Side-chain replacements in a minibinder designed against RsbW

The target was the serine-protein kinase RsbW from Carbonactinospora thermoautotrophica.

Target sequence: MDSLEQIHAAAPPPAGEVGEQVELALPARGYVSLARTVTTALAARVGLTVEEIEEVRIAVDEACALLIPRVPEGGRLLCRYELADGRLTVTTSAECRTTEPLPEDSFSWLVLTTLAEKVQTGRTADQAYIRWSKSRATEGDA

Starting minibinder sequence: SRLKREALRQTNELIDILEKSYLAGTQEVKDLVADLNYLLGLIADPEAKNMGPYFKIIAMARQWIEDMFKRNA

All structures and outcomes were computed rather than measured, with each effect inferred by comparing predicted interfaces.

The first mutant carried tyrosine in place of Lys49 and tryptophan in place of Ile57, and it ranked far lower than the starting design, which remained the current lead. In the binder's third helix, Ile57 had rested against target Ile58, Phe107, Val111 and Leu115. Tryptophan gained a hydrogen bond to target Glu62 but lost Leu115, and may have been too bulky for the site. In the preceding loop, Tyr49 touched target Val50 but lacked the backbone hydrogen bond to target Glu54.

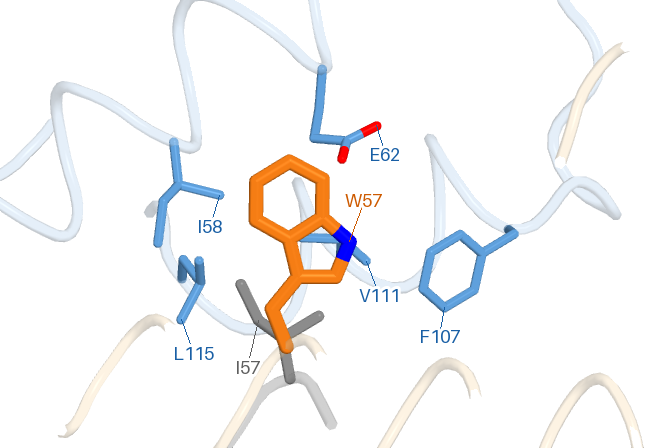
Tryptophan in place of binder Ile57, with the old side chain gray, the new one orange, and target Ile58, Glu62, Phe107, Val111 and Leu115 blue. Only one of the repeated predictions is pictured each time, with dashes for its possible hydrogen bonds; only those that persist from model to model count as bonds in the text.

Tyrosine in place of Asp35, together with serine in place of Gly52, was predicted to be strongly beneficial. Asp35, in the binder's second helix, had hydrogen-bonded to target Ser108 but lay close to the like charge of target Glu62. Tyrosine hydrogen-bonded to that glutamate and laid its ring against target Phe107, Ser108 and Val111, plausibly exchanging repulsion for attraction. Ser52 added a hydrogen bond to target Glu51. Both replacements were carried forward in what became the current lead.

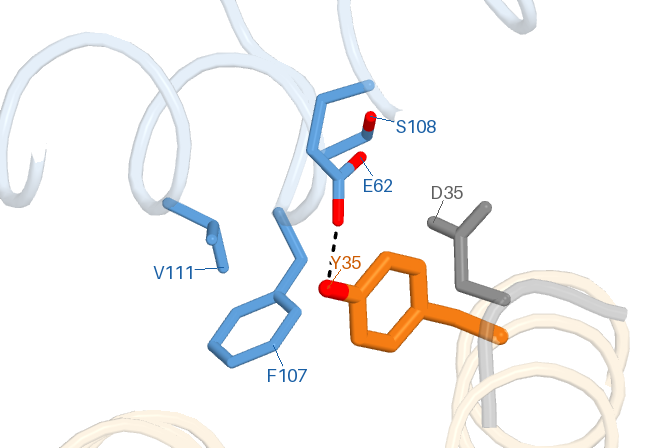
Tyrosine in place of binder Asp35, with target Glu62, Phe107, Ser108 and Val111.

A mutant with valine in place of Asn50 and serine in place of Trp64 ranked level with the current lead and was not retained. The loop valine met the same target residues as the asparagine: Val50, Glu51 and Glu54. Trp64 had covered target Ser106, Phe107 and Leu110, whereas serine only grazed Phe107, suggesting that the large ring contributed less than its size implied.

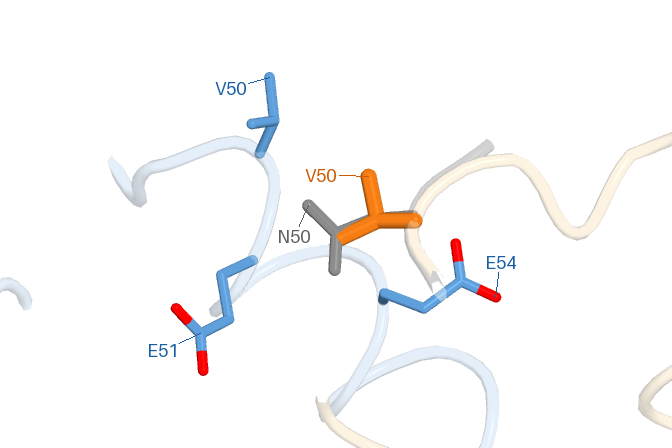
Valine in place of binder Asn50, with target Val50, Glu51 and Glu54.

Isoleucine in place of Lys56 and arginine in place of Ile57 were jointly predicted to be deleterious. Ile56 touched target Ile58 but could not keep the lysine's salt bridge to target Glu55. Arg57 paired with target Asp61 and Glu62 while giving up Phe107, Val111 and Leu115, and the binder shifted on the target. The new charge pairs apparently did not make up for the lost contacts.

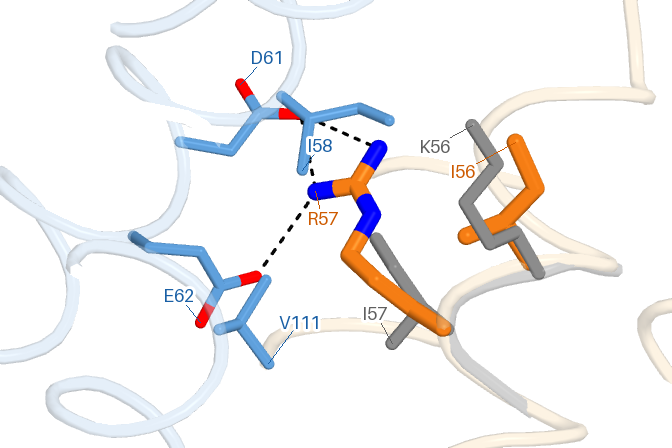
Isoleucine and arginine in place of binder Lys56 and Ile57, with the old binder overlaid on the new pose and target Ile58, Asp61, Glu62 and Val111 drawn.

With aspartate in place of Pro53 and asparagine in place of Tyr54, the design ranked far lower. Early in the third helix, the proline had lain against target Glu51, Glu54 and Glu55, while the tyrosine had hydrogen-bonded to target Glu54 and touched target Ile58. The mutant could not be placed reliably, so its contacts were unknown. Repulsion between Asp53 and the glutamates was one possible cause.

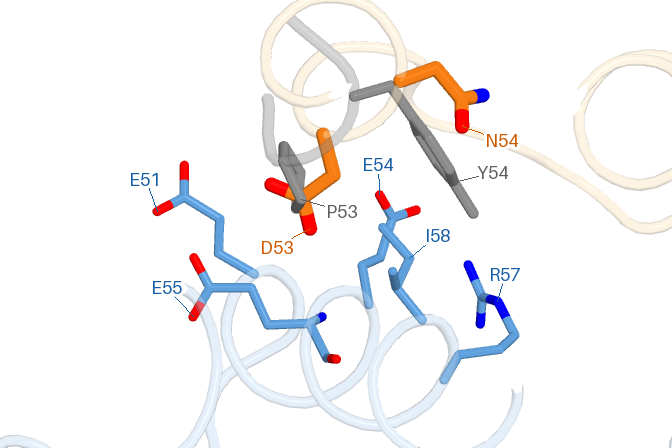
Aspartate and asparagine in place of binder Pro53 and Tyr54, with target Glu51, Glu54, Glu55, Arg57 and Ile58.

Arginine in place of Tyr38, combined with serine in place of Ala48, ranked higher. From the second helix, Tyr38 had hydrogen-bonded to target Asp61. Arginine formed salt bridges with both Asp61 and Glu62 and touched target Ala65, a natural match for this acidic patch. In the loop, Ser48 hydrogen-bonded to target Glu54, which alanine had only brushed, although binder Ser52 lost its bond to target Glu51. This mutant became the current lead, keeping both replacements.

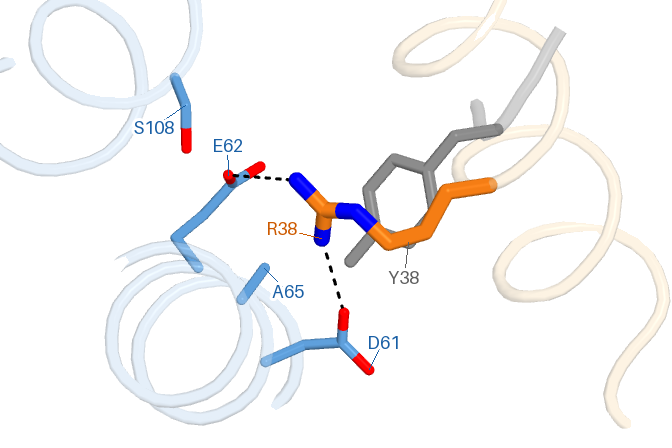
Arginine in place of binder Tyr38, with target Asp61, Glu62, Ala65 and Ser108.

Placing isoleucine at both Ala61 and Trp64 was predicted to be deleterious. Both third-helix residues had contacted target Phe107. Ile61 made no stable contact, Ile64 kept Phe107 but not Ser106 or Leu110, and binder Ile57 also lost Phe107. Because serine had been tolerated at position 64, crowding at position 61 seemed the likelier cause.

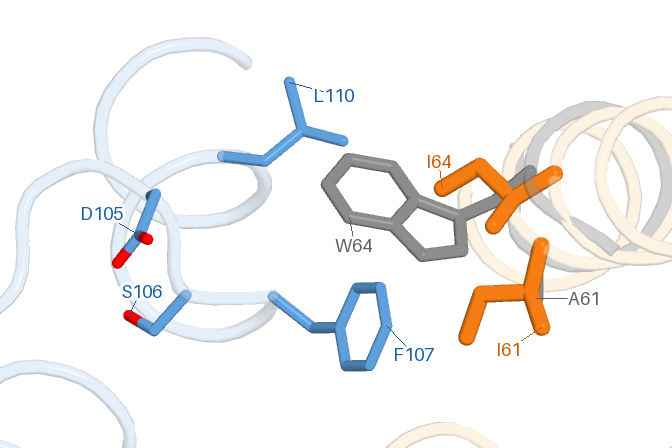
Isoleucines in place of binder Ala61 and Trp64, with target Asp105, Ser106, Phe107 and Leu110.

A mutant bearing asparagine in place of both Ser48 and Pro53 ranked lower than the current lead. Asn48 lacked the hydrogen bond to target Glu54, and Asn53 touched target Ile58 instead of the three glutamates. Salt bridges from binder Arg38 to target Asp61 and from binder Asp45 to target Arg57 also disappeared. The rigid proline may have helped to position the loop and its neighboring helices.

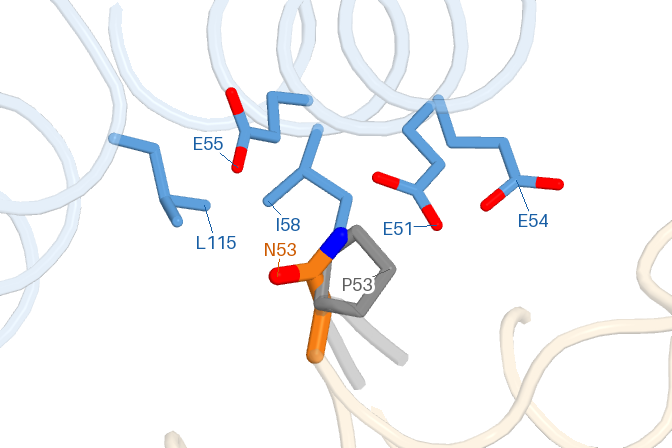
Asparagine in place of binder Pro53, with target Glu51, Glu54, Glu55, Ile58 and Leu115.

Aspartate in place of Lys56 and tyrosine in place of Ala61 were predicted to be strongly deleterious together. Lys56 had only skimmed target Thr114 and Leu115, and aspartate made no lasting contact. Tyr61 still met target Phe107, but binder Leu32 no longer did. These modest changes did not explain so large a drop, though added negative charge near an acidic surface and bulk beside Phe107 were both plausible liabilities.

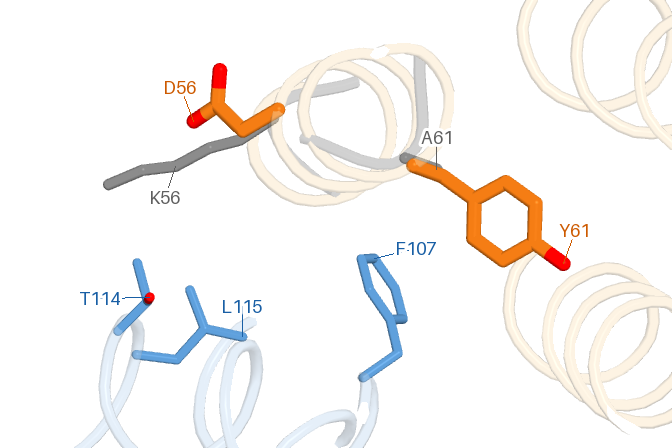
Aspartate and tyrosine in place of binder Lys56 and Ala61, with target Phe107, Thr114 and Leu115.

For histidine in place of Glu47 with arginine in place of Lys56, the predicted effect was neutral, and the current lead stood. Glu47, in the loop, had hydrogen-bonded to target Thr37 and formed a salt bridge with target Arg57. Histidine kept neither, while Arg56 gained salt bridges to target Glu51 and Glu55. The changes may have canceled, or each may have mattered little.

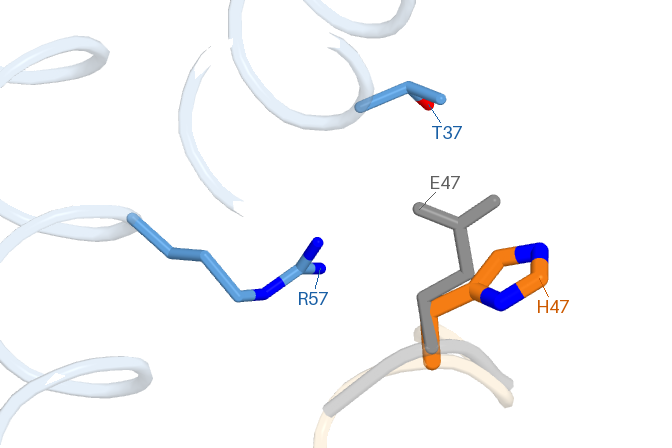
Histidine in place of binder Glu47, with target Thr37 and Arg57.

Alanine in place of Ser48 and glycine in place of Lys49 left the ranking essentially unchanged and were not adopted. Alanine gave up the hydrogen bond to target Glu54, but glycine preserved the backbone bond to that residue, which needed no side chain. Since this mutant undid the earlier replacement at position 48, it pointed to Arg38 as the main source of that gain.

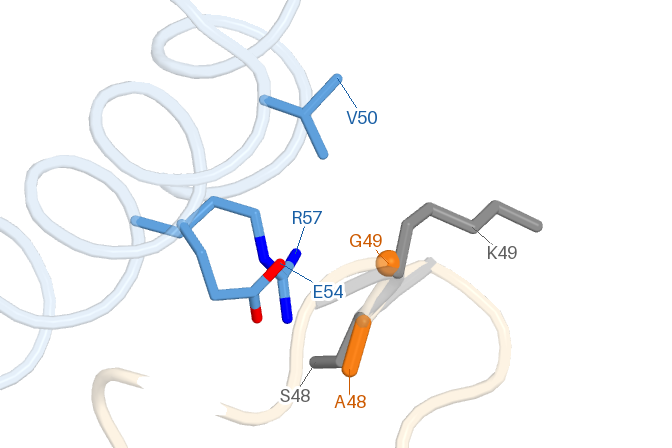
Alanine and glycine in place of binder Ser48 and Lys49, with target Val50, Glu54 and Arg57.

The combination of tryptophan in place of Tyr35 and phenylalanine in place of Arg38 ranked far lower. Trp35 retained the hydrogen bond to target Glu62 and the contact with Phe107, exchanging Ser108 for Val111. Phe38 scarcely reached target Asp61 and could form neither of arginine's salt bridges. That loss was the more obvious explanation, although the larger ring at position 35 could have contributed.

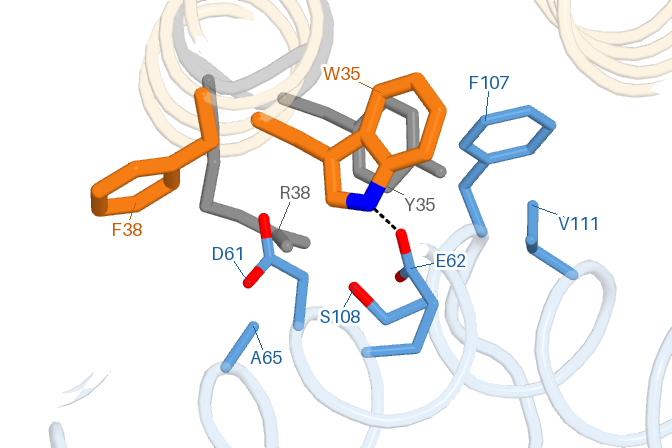
Tryptophan and phenylalanine in place of binder Tyr35 and Arg38, with target Asp61, Glu62, Ala65, Phe107, Ser108 and Val111.

Aspartate in place of Glu47, paired with asparagine in place of Ser52, was predicted to be neutral, so neither was kept. The shorter acid lost the bonds to target Thr37 and Arg57, while Asn52 hydrogen-bonded to target Glu51, which Ser52 now hardly touched. Polar contacts around the loop again appeared exchangeable.

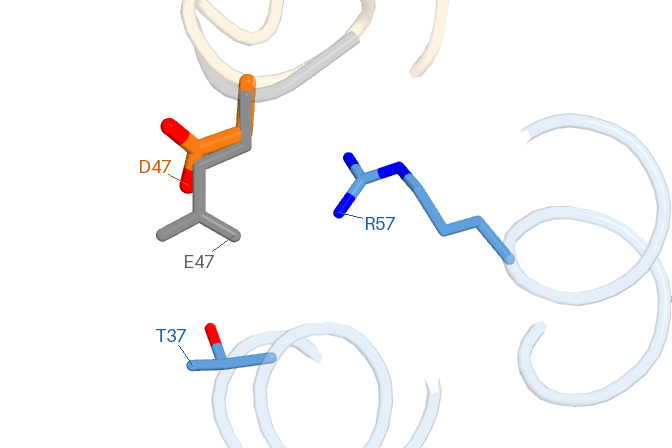
Aspartate in place of binder Glu47, with target Thr37 and Arg57.

A mutant with alanine in place of Leu32 and leucine in place of Tyr54 ranked about equal to the current lead, which was retained. Ala32, in the second helix, no longer reached target Phe107. Leu54 lost the hydrogen bond to target Glu54 but stayed against target Ile58, suggesting that nonpolar contact was sufficient there.

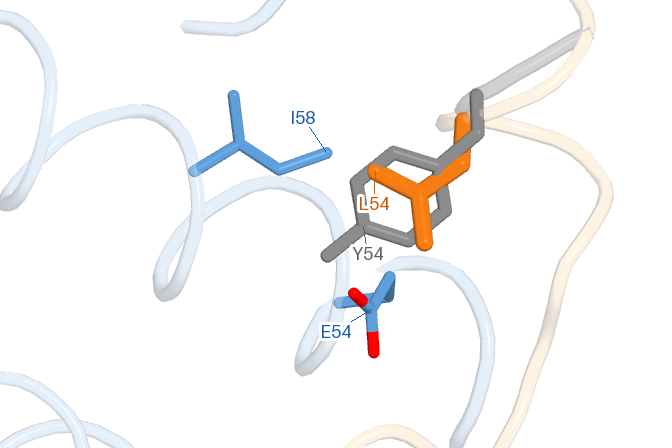
Leucine in place of binder Tyr54, with target Glu54 and Ile58.

Introducing aspartate in place of Arg38 and isoleucine in place of Ser48 was predicted to be deleterious. Asp38 made no stable contact, as expected of an acid facing target Asp61 and Glu62. Ile48 rested against target Glu54 without a hydrogen bond, and binder Asp45 lost its salt bridge to target Arg36. Given the tolerance for alanine at position 48, the charge reversal was the more probable cause.

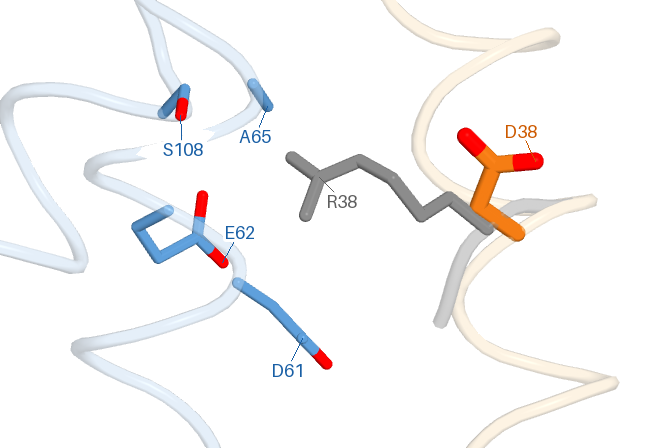
Aspartate in place of binder Arg38, with target Asp61, Glu62, Ala65 and Ser108.

Isoleucine in place of Leu42 and alanine in place of Trp64 produced no clear change in rank and were set aside. Ile42, in the second helix, preserved leucine's contacts with target Arg36 and Asp61. Ala64 lost target Ser106 and Leu110 and only grazed Phe107, further evidence that the tryptophan was dispensable.

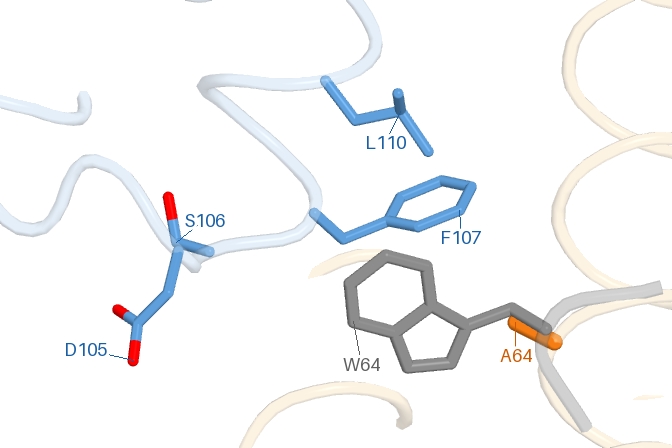
Alanine in place of binder Trp64, with target Asp105, Ser106, Phe107 and Leu110.

Glutamate in place of Arg5, with leucine in place of Tyr54, was predicted to be neutral, leaving the current lead unchanged. Position 5, in the first helix, made no regular contact with either side chain. Leu54 again kept target Ile58 and lost target Glu54, consistent with the tyrosine hydroxyl being optional.

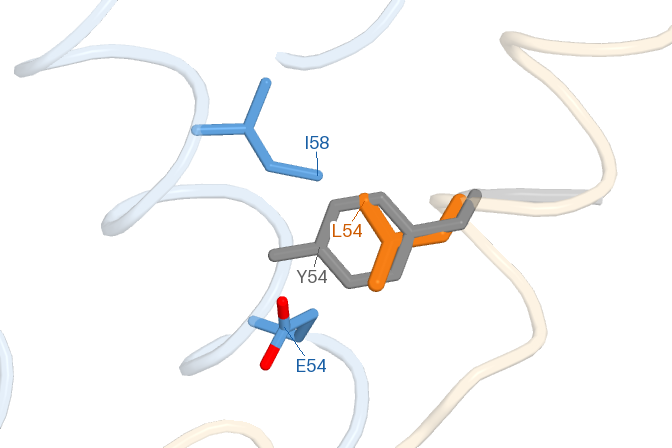
Leucine in place of binder Tyr54, with target Glu54 and Ile58.

With isoleucine in place of Lys49 and alanine in place of Ile57, the mutant ranked lower. Ile49 maintained the backbone hydrogen bond to target Glu54. Ala57, however, lost target Phe107 and Val111 and made only marginal contact with Ile58. Bonds from binder Tyr35 to target Glu62 and from binder Arg38 to target Asp61 also broke, suggesting that an underfilled site disturbed the neighboring helix.

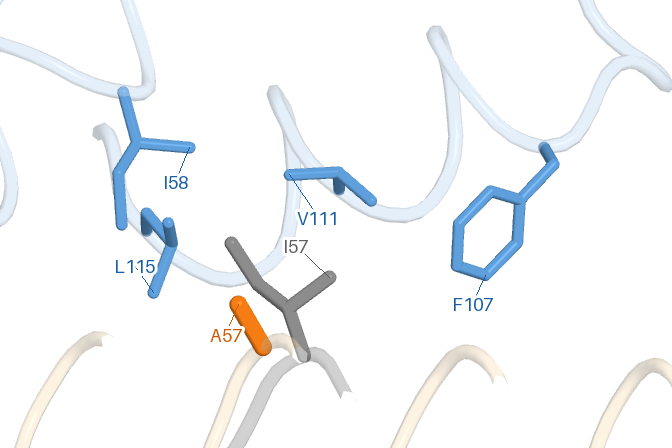
Alanine in place of binder Ile57, with target Ile58, Phe107, Val111 and Leu115.

Methionine in place of Arg38 together with tyrosine in place of Ile57 was predicted to be strongly deleterious. Met38 touched target Asp61 but had no charge for the salt bridges. Tyr57 hydrogen-bonded to target Glu55 and reached Thr114 and Leu115, yet lost Phe107, while binder Tyr35 lost its bond to target Glu62. Either replacement could have driven the decline.

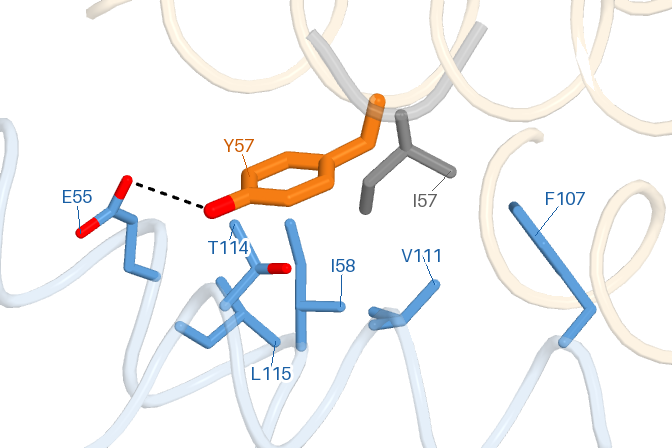
Tyrosine in place of binder Ile57, with target Glu55, Ile58, Phe107, Val111, Thr114 and Leu115.

The best design overall carried Tyr35, Arg38, Ser48 and Ser52. It ranked far higher than the starting design, and its interface was predicted with confidence.

Final sequence: SRLKREALRQTNELIDILEKSYLAGTQEVKDLVAYLNRLLGLIADPESKNMSPYFKIIAMARQWIEDMFKRNA

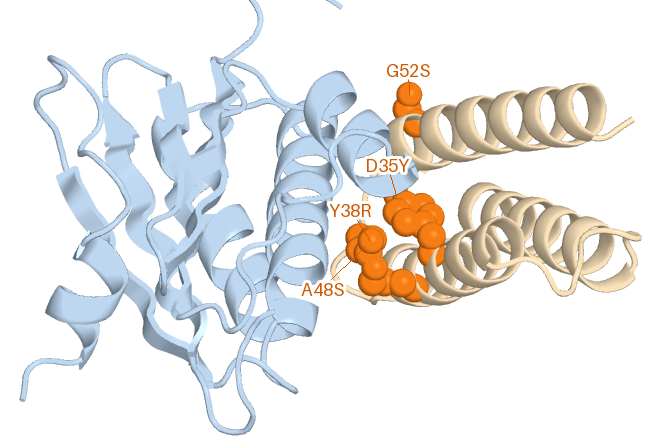
The final complex, with the target pale blue, the binder pale orange, and side chains that differ from the start as orange spheres.

Taken together, the predictions favored a binder that complemented both the acidic patch at target Asp61 and Glu62 and the hydrophobic surface of target Ile58, Phe107 and Val111. On the binder, this meant a hydrogen-bonding aromatic residue, tyrosine, at position 35, a positively charged arginine at 38, and a medium-sized aliphatic isoleucine at 57. Proline at 53 and a small alanine at 61 were also favored, though these preferences all came from paired replacements. Binder Met60, against the hydrophobic surface, and Asp45, paired with target Arg36 and Arg57, were never varied.

Binder positions 32, 47, 50, 52 and 64 tolerated the changes tried in neutral mutants, and leucine sufficed at 42 and 54. The predictions argued against acids facing the target's carboxylates at binder positions 35, 38, 53 and 56, against uncharged residues at 38, against larger side chains at 61, and against aromatic, charged or very small residues at 57.